# Antibody replacements against a MORN repeat variant

The target is a MORN repeat variant from *Salipaludibacillus aurantiacus*.

Target sequence: MVKYNVVKIEYHDKNGKKIKFDCQDVELFDNTPEYTGYWSAERVTYKDFRLTEKNRSQFIFYTDQHIRLEGRGAVQSNGQNGYSIIGEGELVRK

Starting antibody Fv, numbered sequentially along each chain: VH: EVQLVESGGGLVQPGGSLRLSCAASGYTFSFSSMNWVRQAPGKGLEWVGDIFIRLGSTNYNQNFKDRFTISRDKSKNTAYLQMNSLRAEDTAVYYCARPNPKSSYGRALAYWGQGTLVTVSS VL: DIQMTQSPSSLSASVGDRVTITCRASESLYYSGRNYLNWFQQKPGKAPKLLIYSASTLQSGVPSRFSGSGSGTDFTLTISSLQPEDFATYYCHQSEDNVDAFGQGTKVEIK

Here is the predicted structure of the unmutated complex.
């Protein structure tokens, strides 16, 4: 399992609009290559970010190591204004 | 090897209902999405919708969202297309298809089943 | 939703000819460094086969005579030297949005 500290996320909202936002304390967990598609982004909290639970998008993650990663995922609420992004398919480094 | 097998097609009368199945094997079913694509006789491909298997989240072509429902049973490695209020124009071969799981493919549909024919006729 | 328009609807060509098929999207398919445009080949009675993804990347096992180009809204599939086995219908497909769409198809006939 590889962990990344995420500083920016890019995605499509439920209306198809392209959103890019800065973030703090977001952790991206990647369980590739042993398991296709097991990745998640945790503690996605952003007060201007209007996540719809179960929204699906191609997410782009920008890390503090200047690495860009992308994967398809869906939003899951964790309560207390927190979200996870749950991966479906592989996370790919760009 | 990835295999997708559609079933459940057949003859149905207008106004009727039918459930199609897509049995998947050769990969971990819950790590991917499943797409339904149809093709009317002599016509082009039309995307119907998809489902994220792990969470059950769906997207639909707006033309179908009120009449068609996509679901799955993870324990049976099977996705479903429930079709209601069927019309003659729903006559088509229905395919299931899934993307290559690598995001570099951008959801390009790399794997397809053989298709199952649905005929809506009185 | 993003609309896809292919041109021409059909064409006839001889073995060895260079063939081009165009696809136009109603909105840009470029998103964070990638064009979400894919090309498929379909022969009668068969499921579609992926040829090209991300506008220009050849799928494994696809002959090098196939190539894709374009960015944003305008895309081209090229067959550099048409072969008898290339008789088929070709579809573009966008996967940029959560709601996918196919072009109407281009039938390639070989004499």
């Amino acid at each position: 399992m590889v962990k990344y500290n995420v500083v920016k996320i890019e995605y499509h909202d439920k209306n198809g609009k392209k959103i890019k936002f800065d973030c703090q304390d977001v952790e991206l967990f990647d369980n590739t290559p042993e398991y296709t598609g097991y990745w998640s982004a945790e503690r996605v909290t952003y007060k201007d970010f209007r996540l719809t639970e179960k929204n699906r998008s191609q997410f782009i993650f920008y890390t503090d190591q200047h690495i860009r990663l992308e994967g398809r995922g869906a939003v899951q609420s964790n309560g207390q204004n927190g979200y996870s992004i749950i991966g479906e398919g592989e996370l790919v480094r760009k | 090897e990835v295999q997708l097998v559609e079933s459940g097609g057949g003859l149905v009368q207008p106004g009727g209902s039918l459930r199609l199945s897509c049995a998947a094997s050769g990969y971990t079913f819950s790590f991917s999405s499943m797409n339904w694509v149809r093709q009317a006789p002599g016509k082009g491909l039309e995307w119907v919708g998809d489902i994220f298997i792990r969470l059950g989240s769906t997207n639909y072509n707006q033309n179908f969202k009120d009449r068609f429902t996509i679901s799955r049973d993870k324990s049976k490695n099977t996705a479903y297309l429930q079709m209601n209020s069927l019309r003659a124009e729903d006559t088509a071969v229905y395919y299931c298809a899934r993307p290559n799981p690598k995001s570099s493919y951008g959801r390009a549909l790399a794997y397809w089943g053989q298709g199952t024919l649905v005929t809506v006729s009185s | 939703d993003i609309q896809m328009t292919q041109s021409p609807s059909s064409l006839s060509a001889s073995v060895g000819d260079r063939v081009t098929i165009t696809c136009r999207a109603s909105e840009s398919l470029y998103y964070s460094g990638r064009n979400y445009l894919n090309w498929f080949q379909q022969k009668p009675g068969k499921a579609p086969k992926l040829l090209i993804y991300s506008a220009s990347t050849l799928q494994s096992g696809v002959p090098s005579r196939f190539s894709g180009s374009g960015s944003g809204t305008d895309f081209t599939l090229t067959i550099s030297s048409l072969q008898p086995e290339d008789f088929a219908t070709y579809y573009c497909h966008q996967s940029e949005d959560n709601v996918d769409a196919f072009g109407q198809g281009t039938k390639v006939e070989i004499k």

All structures and effects on binding here are computed predictions, plausible guesses rather than measurements.

## Round 1: VH I51S

Would the VH I51S variant lose grip on the target?

Result: Yes, its predicted grip loosens greatly. In CDR-H2, I51 only grazes target R56, yet the serine variant cannot be placed reliably. Contacts do not explain this; isoleucine may support the loop internally.

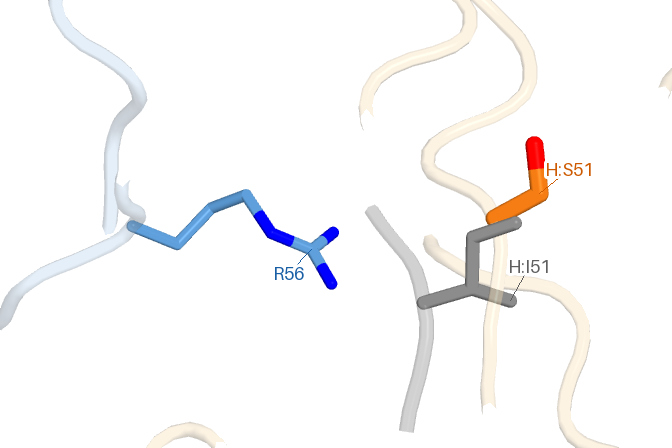
VH I51S near target R56, with the old side chain gray, the new one orange and the target blue. Dashes in these pictures mark polar contacts in a single prediction; some don't hold up in repeat predictions, and the text doesn't count them.

## Round 2: VL R34W and N98S

How would VL R34W with N98S change engagement with the target?

Result: Predicted engagement weakens sharply. R34 in CDR-L1 forms a salt bridge with target E70, while N98 in CDR-L3 hydrogen-bonds to target R72 and the R56 backbone. Losing the charge, shortening the polar side chain, or both could explain why no dependable binding arrangement emerges.

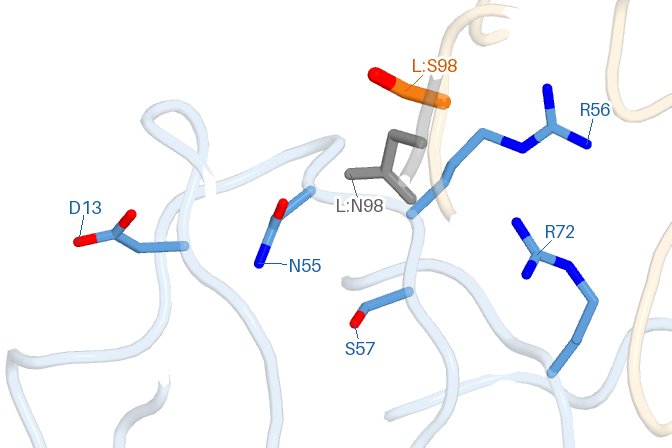
VL N98S with target N55, R56 and R72.

## Round 3: VH F52V and S57K

Does VH F52V with S57K weaken or strengthen binding?

Result: It greatly weakens modelled binding. Both original CDR-H2 residues rest against target R56, and F52 also meets target A74 and E88. The variant's placement is uncertain, perhaps because valine leaves a gap or lysine repels R56.

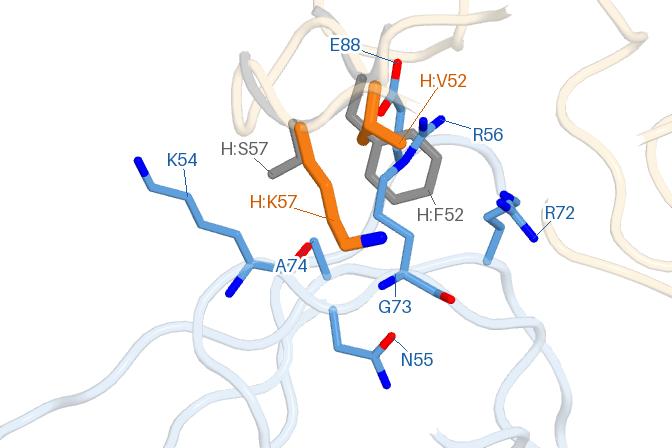
VH F52V and S57K, overlaid on the baseline pose, near target R56, A74 and E88.

## Round 4: VH F52W

Does VH F52W hold the target more firmly than the baseline, the best design so far?

Result: No, far less firmly in the prediction. Tryptophan is still aromatic, but no convincing complex forms. The space between target R56, A74 and E88 may suit phenylalanine's particular shape.

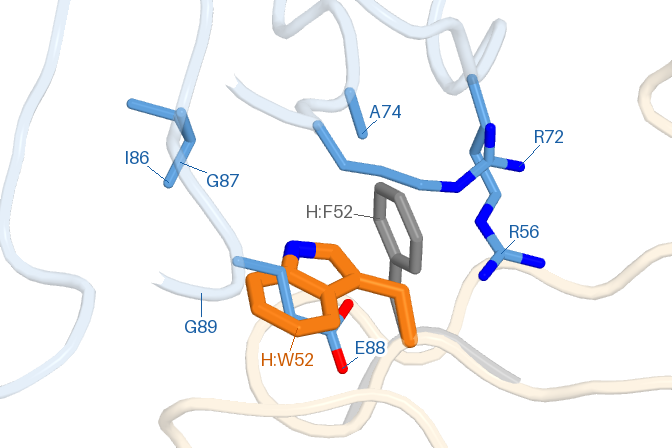
VH F52W, overlaid on the baseline pose, among target R56, A74 and E88.

## Round 5: VH T58I and VL S32P

Would a variant carrying VH T58I and VL S32P lose grip?

Result: Yes, its grip is expected to loosen. VH T58 in CDR-H2 skims target R56, while VL S32 in CDR-L1 touches target I60 and hydrogen-bonds through its backbone to target R68. The variant's contacts are uncertain. Proline could distort that backbone, though either replacement may be responsible.

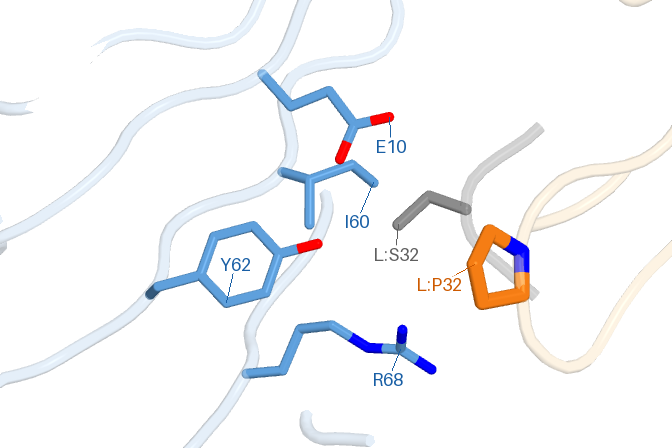
VL S32P, overlaid on the baseline pose, near target I60 and R68.

## Round 6: VH S33V

How would VH S33V alter engagement?

Result: Computed engagement becomes much weaker. S33 in CDR-H1 lightly touches target R56 and E88, and the valine variant finds no clear placement. A branched, nonpolar group probably fits poorly beside these charges.

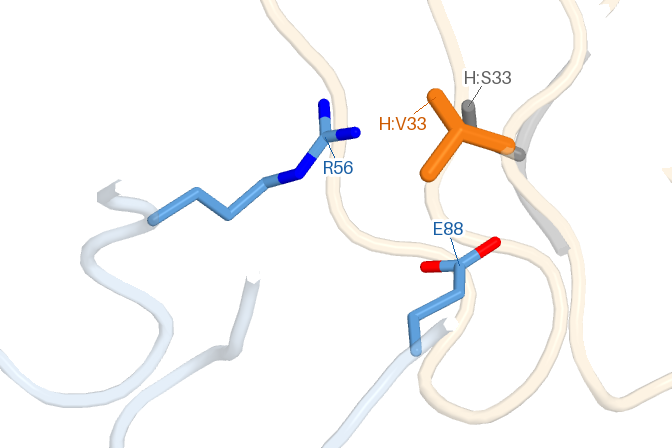
VH S33V, overlaid on the baseline pose, beside target R56 and E88.

## Round 7: VH P101K and VL N98R

Does VH P101K with VL N98R weaken or strengthen binding?

Result: Neither; predicted binding is about steady, so the baseline stays. The antibody does sit differently. VH position 101 in CDR-H3 trades a backbone hydrogen bond with target E90 for one with T36, and lies against target E34 and Y35. VL position 98 exchanges its bonds to target R56 and R72 for a hydrogen bond to the target's K54 backbone and a salt bridge with E88. Gains and losses appear to cancel.

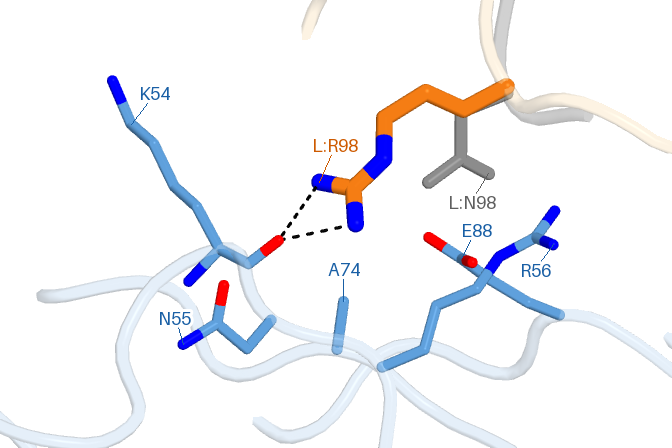
VL N98R near target K54, R56 and E88, with the earlier binder overlaid on the new pose.

## Round 8: VH S104R and VL Y30V

Do VH S104R and VL Y30V leave the target bound more firmly than the baseline does?

Result: No, much less firmly, as modelled. VH S104 in CDR-H3 has no consistent contact, and VL Y30 in CDR-L1 bonds to target K18 through its backbone. These contacts do little to explain why the variant lacks a reliable placement.

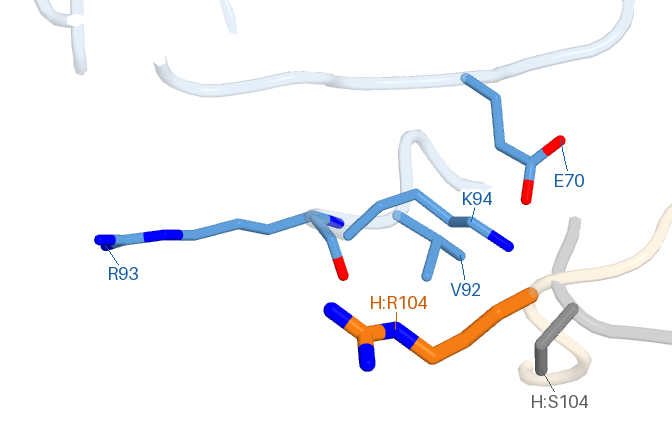
VH S104R, overlaid on the baseline pose, near target E70, R93 and K94.

## Round 9: VH F52Y

If the VH F52Y variant were made, would it lose grip?

Result: Yes, its predicted grip loosens severely. Adding just a hydroxyl leaves the complex uncertain. The ring's seat against target R56, A74 and E88 may lack room or a partner for that group.

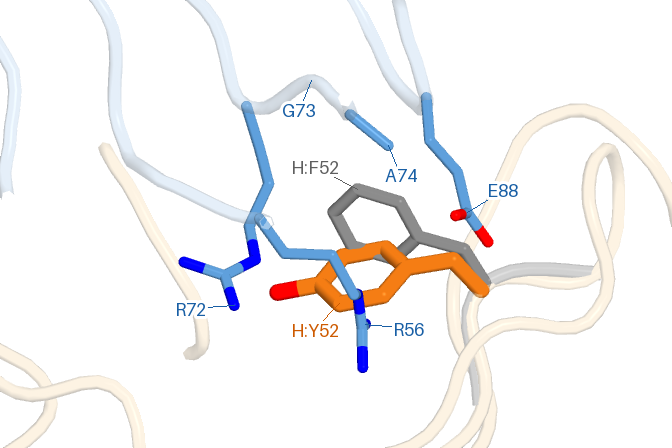
VH F52Y, overlaid on the baseline pose, with target R56, A74 and E88.

## Round 10: VH N59R

What would VH N59R do to engagement?

Result: It weakens predicted engagement drastically. N59 in CDR-H2 brushes target R56 and R72. Another arginine plausibly brings crowding and repulsion, although the variant yields no trustworthy structure to check.

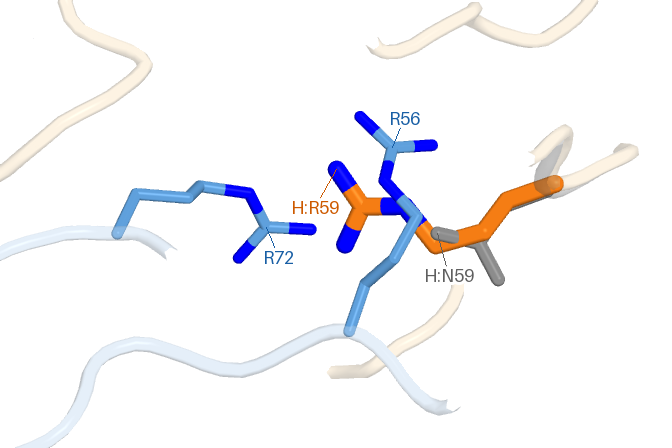
VH N59R, overlaid on the baseline pose, beside target R56 and R72.

## Round 11: VH F52Q and VL R34E

Does VH F52Q with VL R34E weaken or strengthen binding?

Result: It greatly weakens computed binding, with no settled arrangement. Glutamine removes the ring lying against target R56, and glutamate reverses the charge that paired with target E70. Either could be costly.

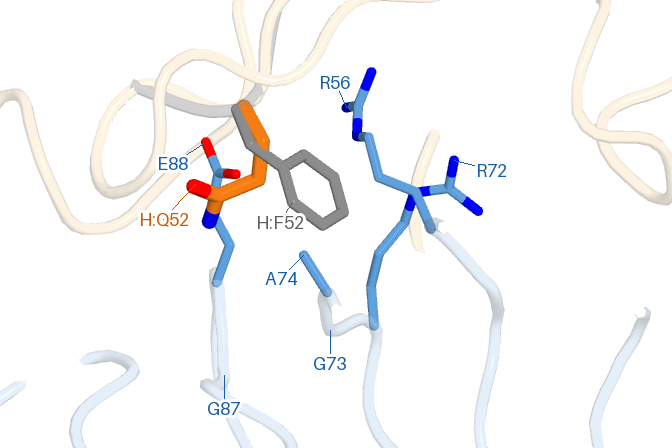
VH F52Q, overlaid on the baseline pose, near target R56, A74 and E88.

## Round 12: VH S57Q and VL E96R

With VH S57Q and VL E96R, is the target held more firmly than by the baseline?

Result: Yes, more firmly in the prediction, and both replacements enter the baseline. VH Q57 gives up serine's contact with target R56, reaching target N55 and hydrogen-bonding to the V75 backbone. In CDR-L3, VL R96 loses glutamate's hydrogen bond to target H12 and gains no steady partner. VH L55 also loses contact with target A74, and VL Y31 with target K18 and I60. Glutamine's longer reach may help, but the two replacements are not tested separately.

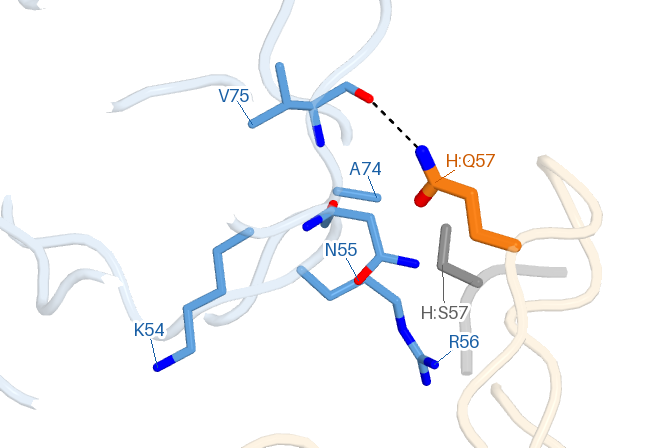
VH S57Q with target N55, R56 and V75.

## Round 13: VH F52I

Would adding VH F52I cost the antibody grip?

Result: Yes, its modelled grip becomes far looser. F52 now nestles against target R56, A74, I86 and E88, whereas the isoleucine variant has no convincing fit. Hydrophobicity alone apparently cannot substitute for the flat ring.

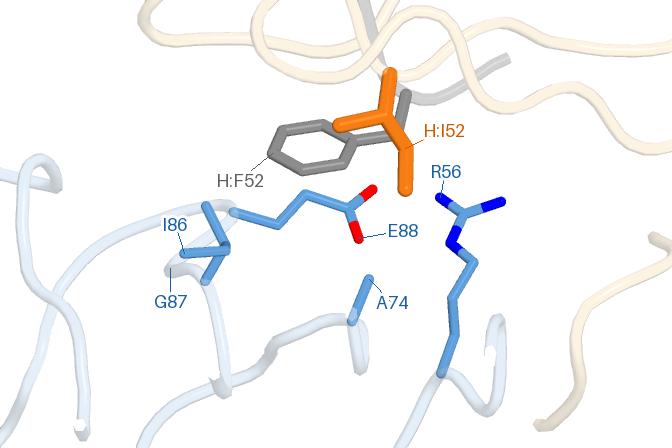
VH F52I among target R56, A74, I86 and E88.

## Round 14: VH D50Y and VL Y36R

How would VH D50Y with VL Y36R change engagement?

Result: Predicted engagement falls steeply. VH D50 in CDR-H2 forms a salt bridge with target R56, despite nearby target E88, and tyrosine cannot preserve it. VL Y36 in CDR-L1 only grazes target Q58 and E70. The new contacts are uncertain, and the lost bridge is just one possible cause.

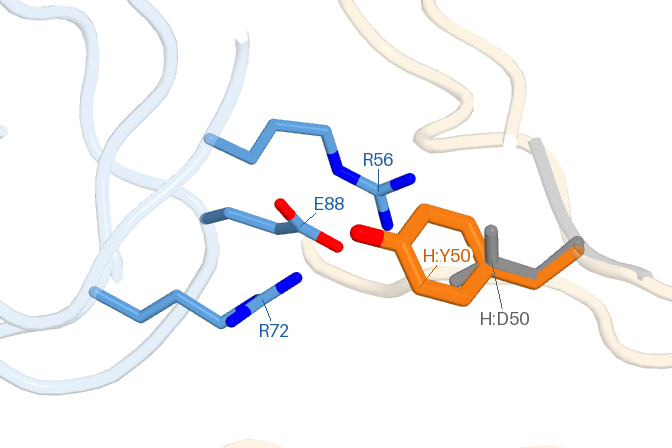
VH D50Y, overlaid on the baseline pose, near target R56, R72 and E88.

## Round 15: VL Y31Q

Does VL Y31Q weaken or strengthen binding?

Result: It strengthens predicted binding and joins the baseline. Y31 in CDR-L1 lies against target H12 and Q58, hydrogen-bonding to H12 and the Q58 backbone. Glutamine keeps only the packing against H12, so contacts do not explain the gain. A smaller side chain might let neighbouring loops settle better.

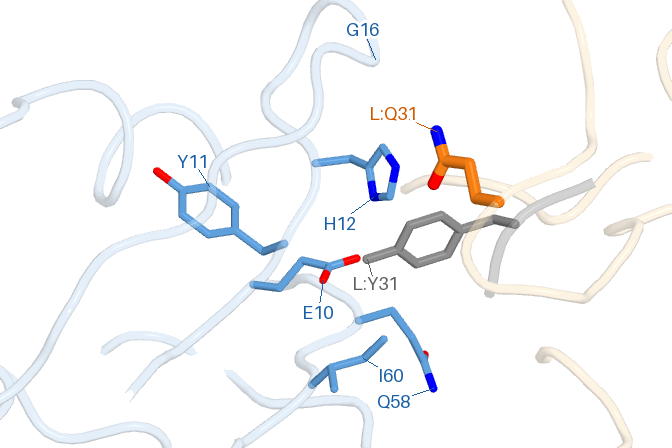
VL Y31Q with target H12, Q58 and I60.

## Round 16: VH S104D and VL S32G

Do VH S104D and VL S32G secure the target more firmly than the baseline does?

Result: Yes, the computed hold is firmer, and both are kept. VH position 104 goes from brushing target E90 to hydrogen-bonding with it through the antibody backbone. VL position 32 loses its current backbone bond to target K94 and just touches target H12. Either replacement may act through loop shape.

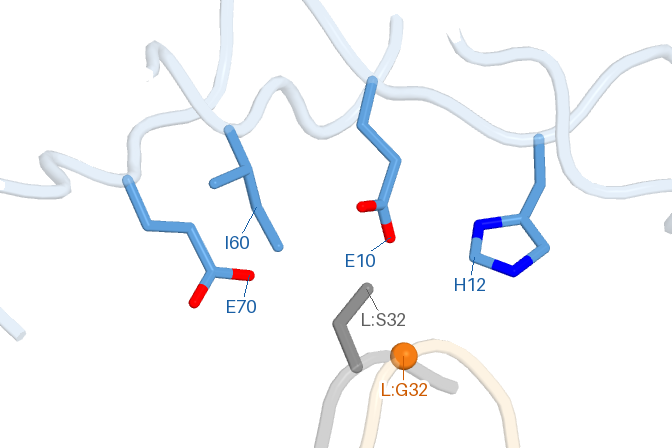
VL S32G near target E10, H12, I60 and E70.

## The resulting design

The best design carries VH S57Q and S104D with VL Y31Q, S32G and E96R. It is predicted to bind far better than the start, with a confidently modelled interface.

Final sequence: VH: EVQLVESGGGLVQPGGSLRLSCAASGYTFSFSSMNWVRQAPGKGLEWVGDIFIRLGQTNYNQNFKDRFTISRDKSKNTAYLQMNSLRAEDTAVYYCARPNPKSDYGRALAYWGQGTLVTVSS VL: DIQMTQSPSSLSASVGDRVTITCRASESLYQGGRNYLNWFQQKPGKAPKLLIYSASTLQSGVPSRFSGSGSGTDFTLTISSLQPEDFATYYCHQSRDNVDAFGQGTKVEIK

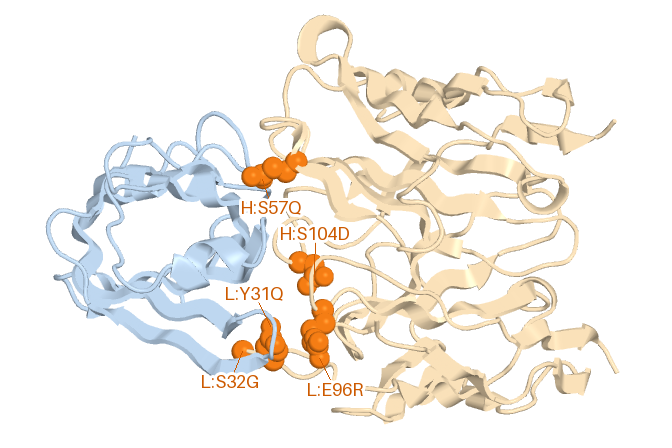
The final complex, with the target pale blue, the binder pale orange and side chains that differ from the start as orange spheres.

## What this target wants

The predictions favor phenylalanine at VH 52, against target R56, A74, I86 and E88. Tryptophan, tyrosine and isoleucine each do far worse alone. Nearby, they favor small polar side chains: VH S33 and N59, which end up hydrogen-bonded to target E88 and N55, respectively.

The modelled interface also pairs acidic VH D50 with target R56, basic VL R34 with target E70, and the amide of VL N98 with target R56 and R72, though these positions change only in paired replacements. Aromatic VH F31 lies against target Y35 and Y38, and VH Y105 against target Q58, E70 and V92; neither is varied.

Glutamine is favored over tyrosine at VL 31. VH Q57 with VL R96, and VH D104 with VL G32, are supported only as pairs. The predictions argue against reshaping VH F52, shrinking VH I51 to serine, or placing valine at VH 33 or arginine at VH 59 beside target R56.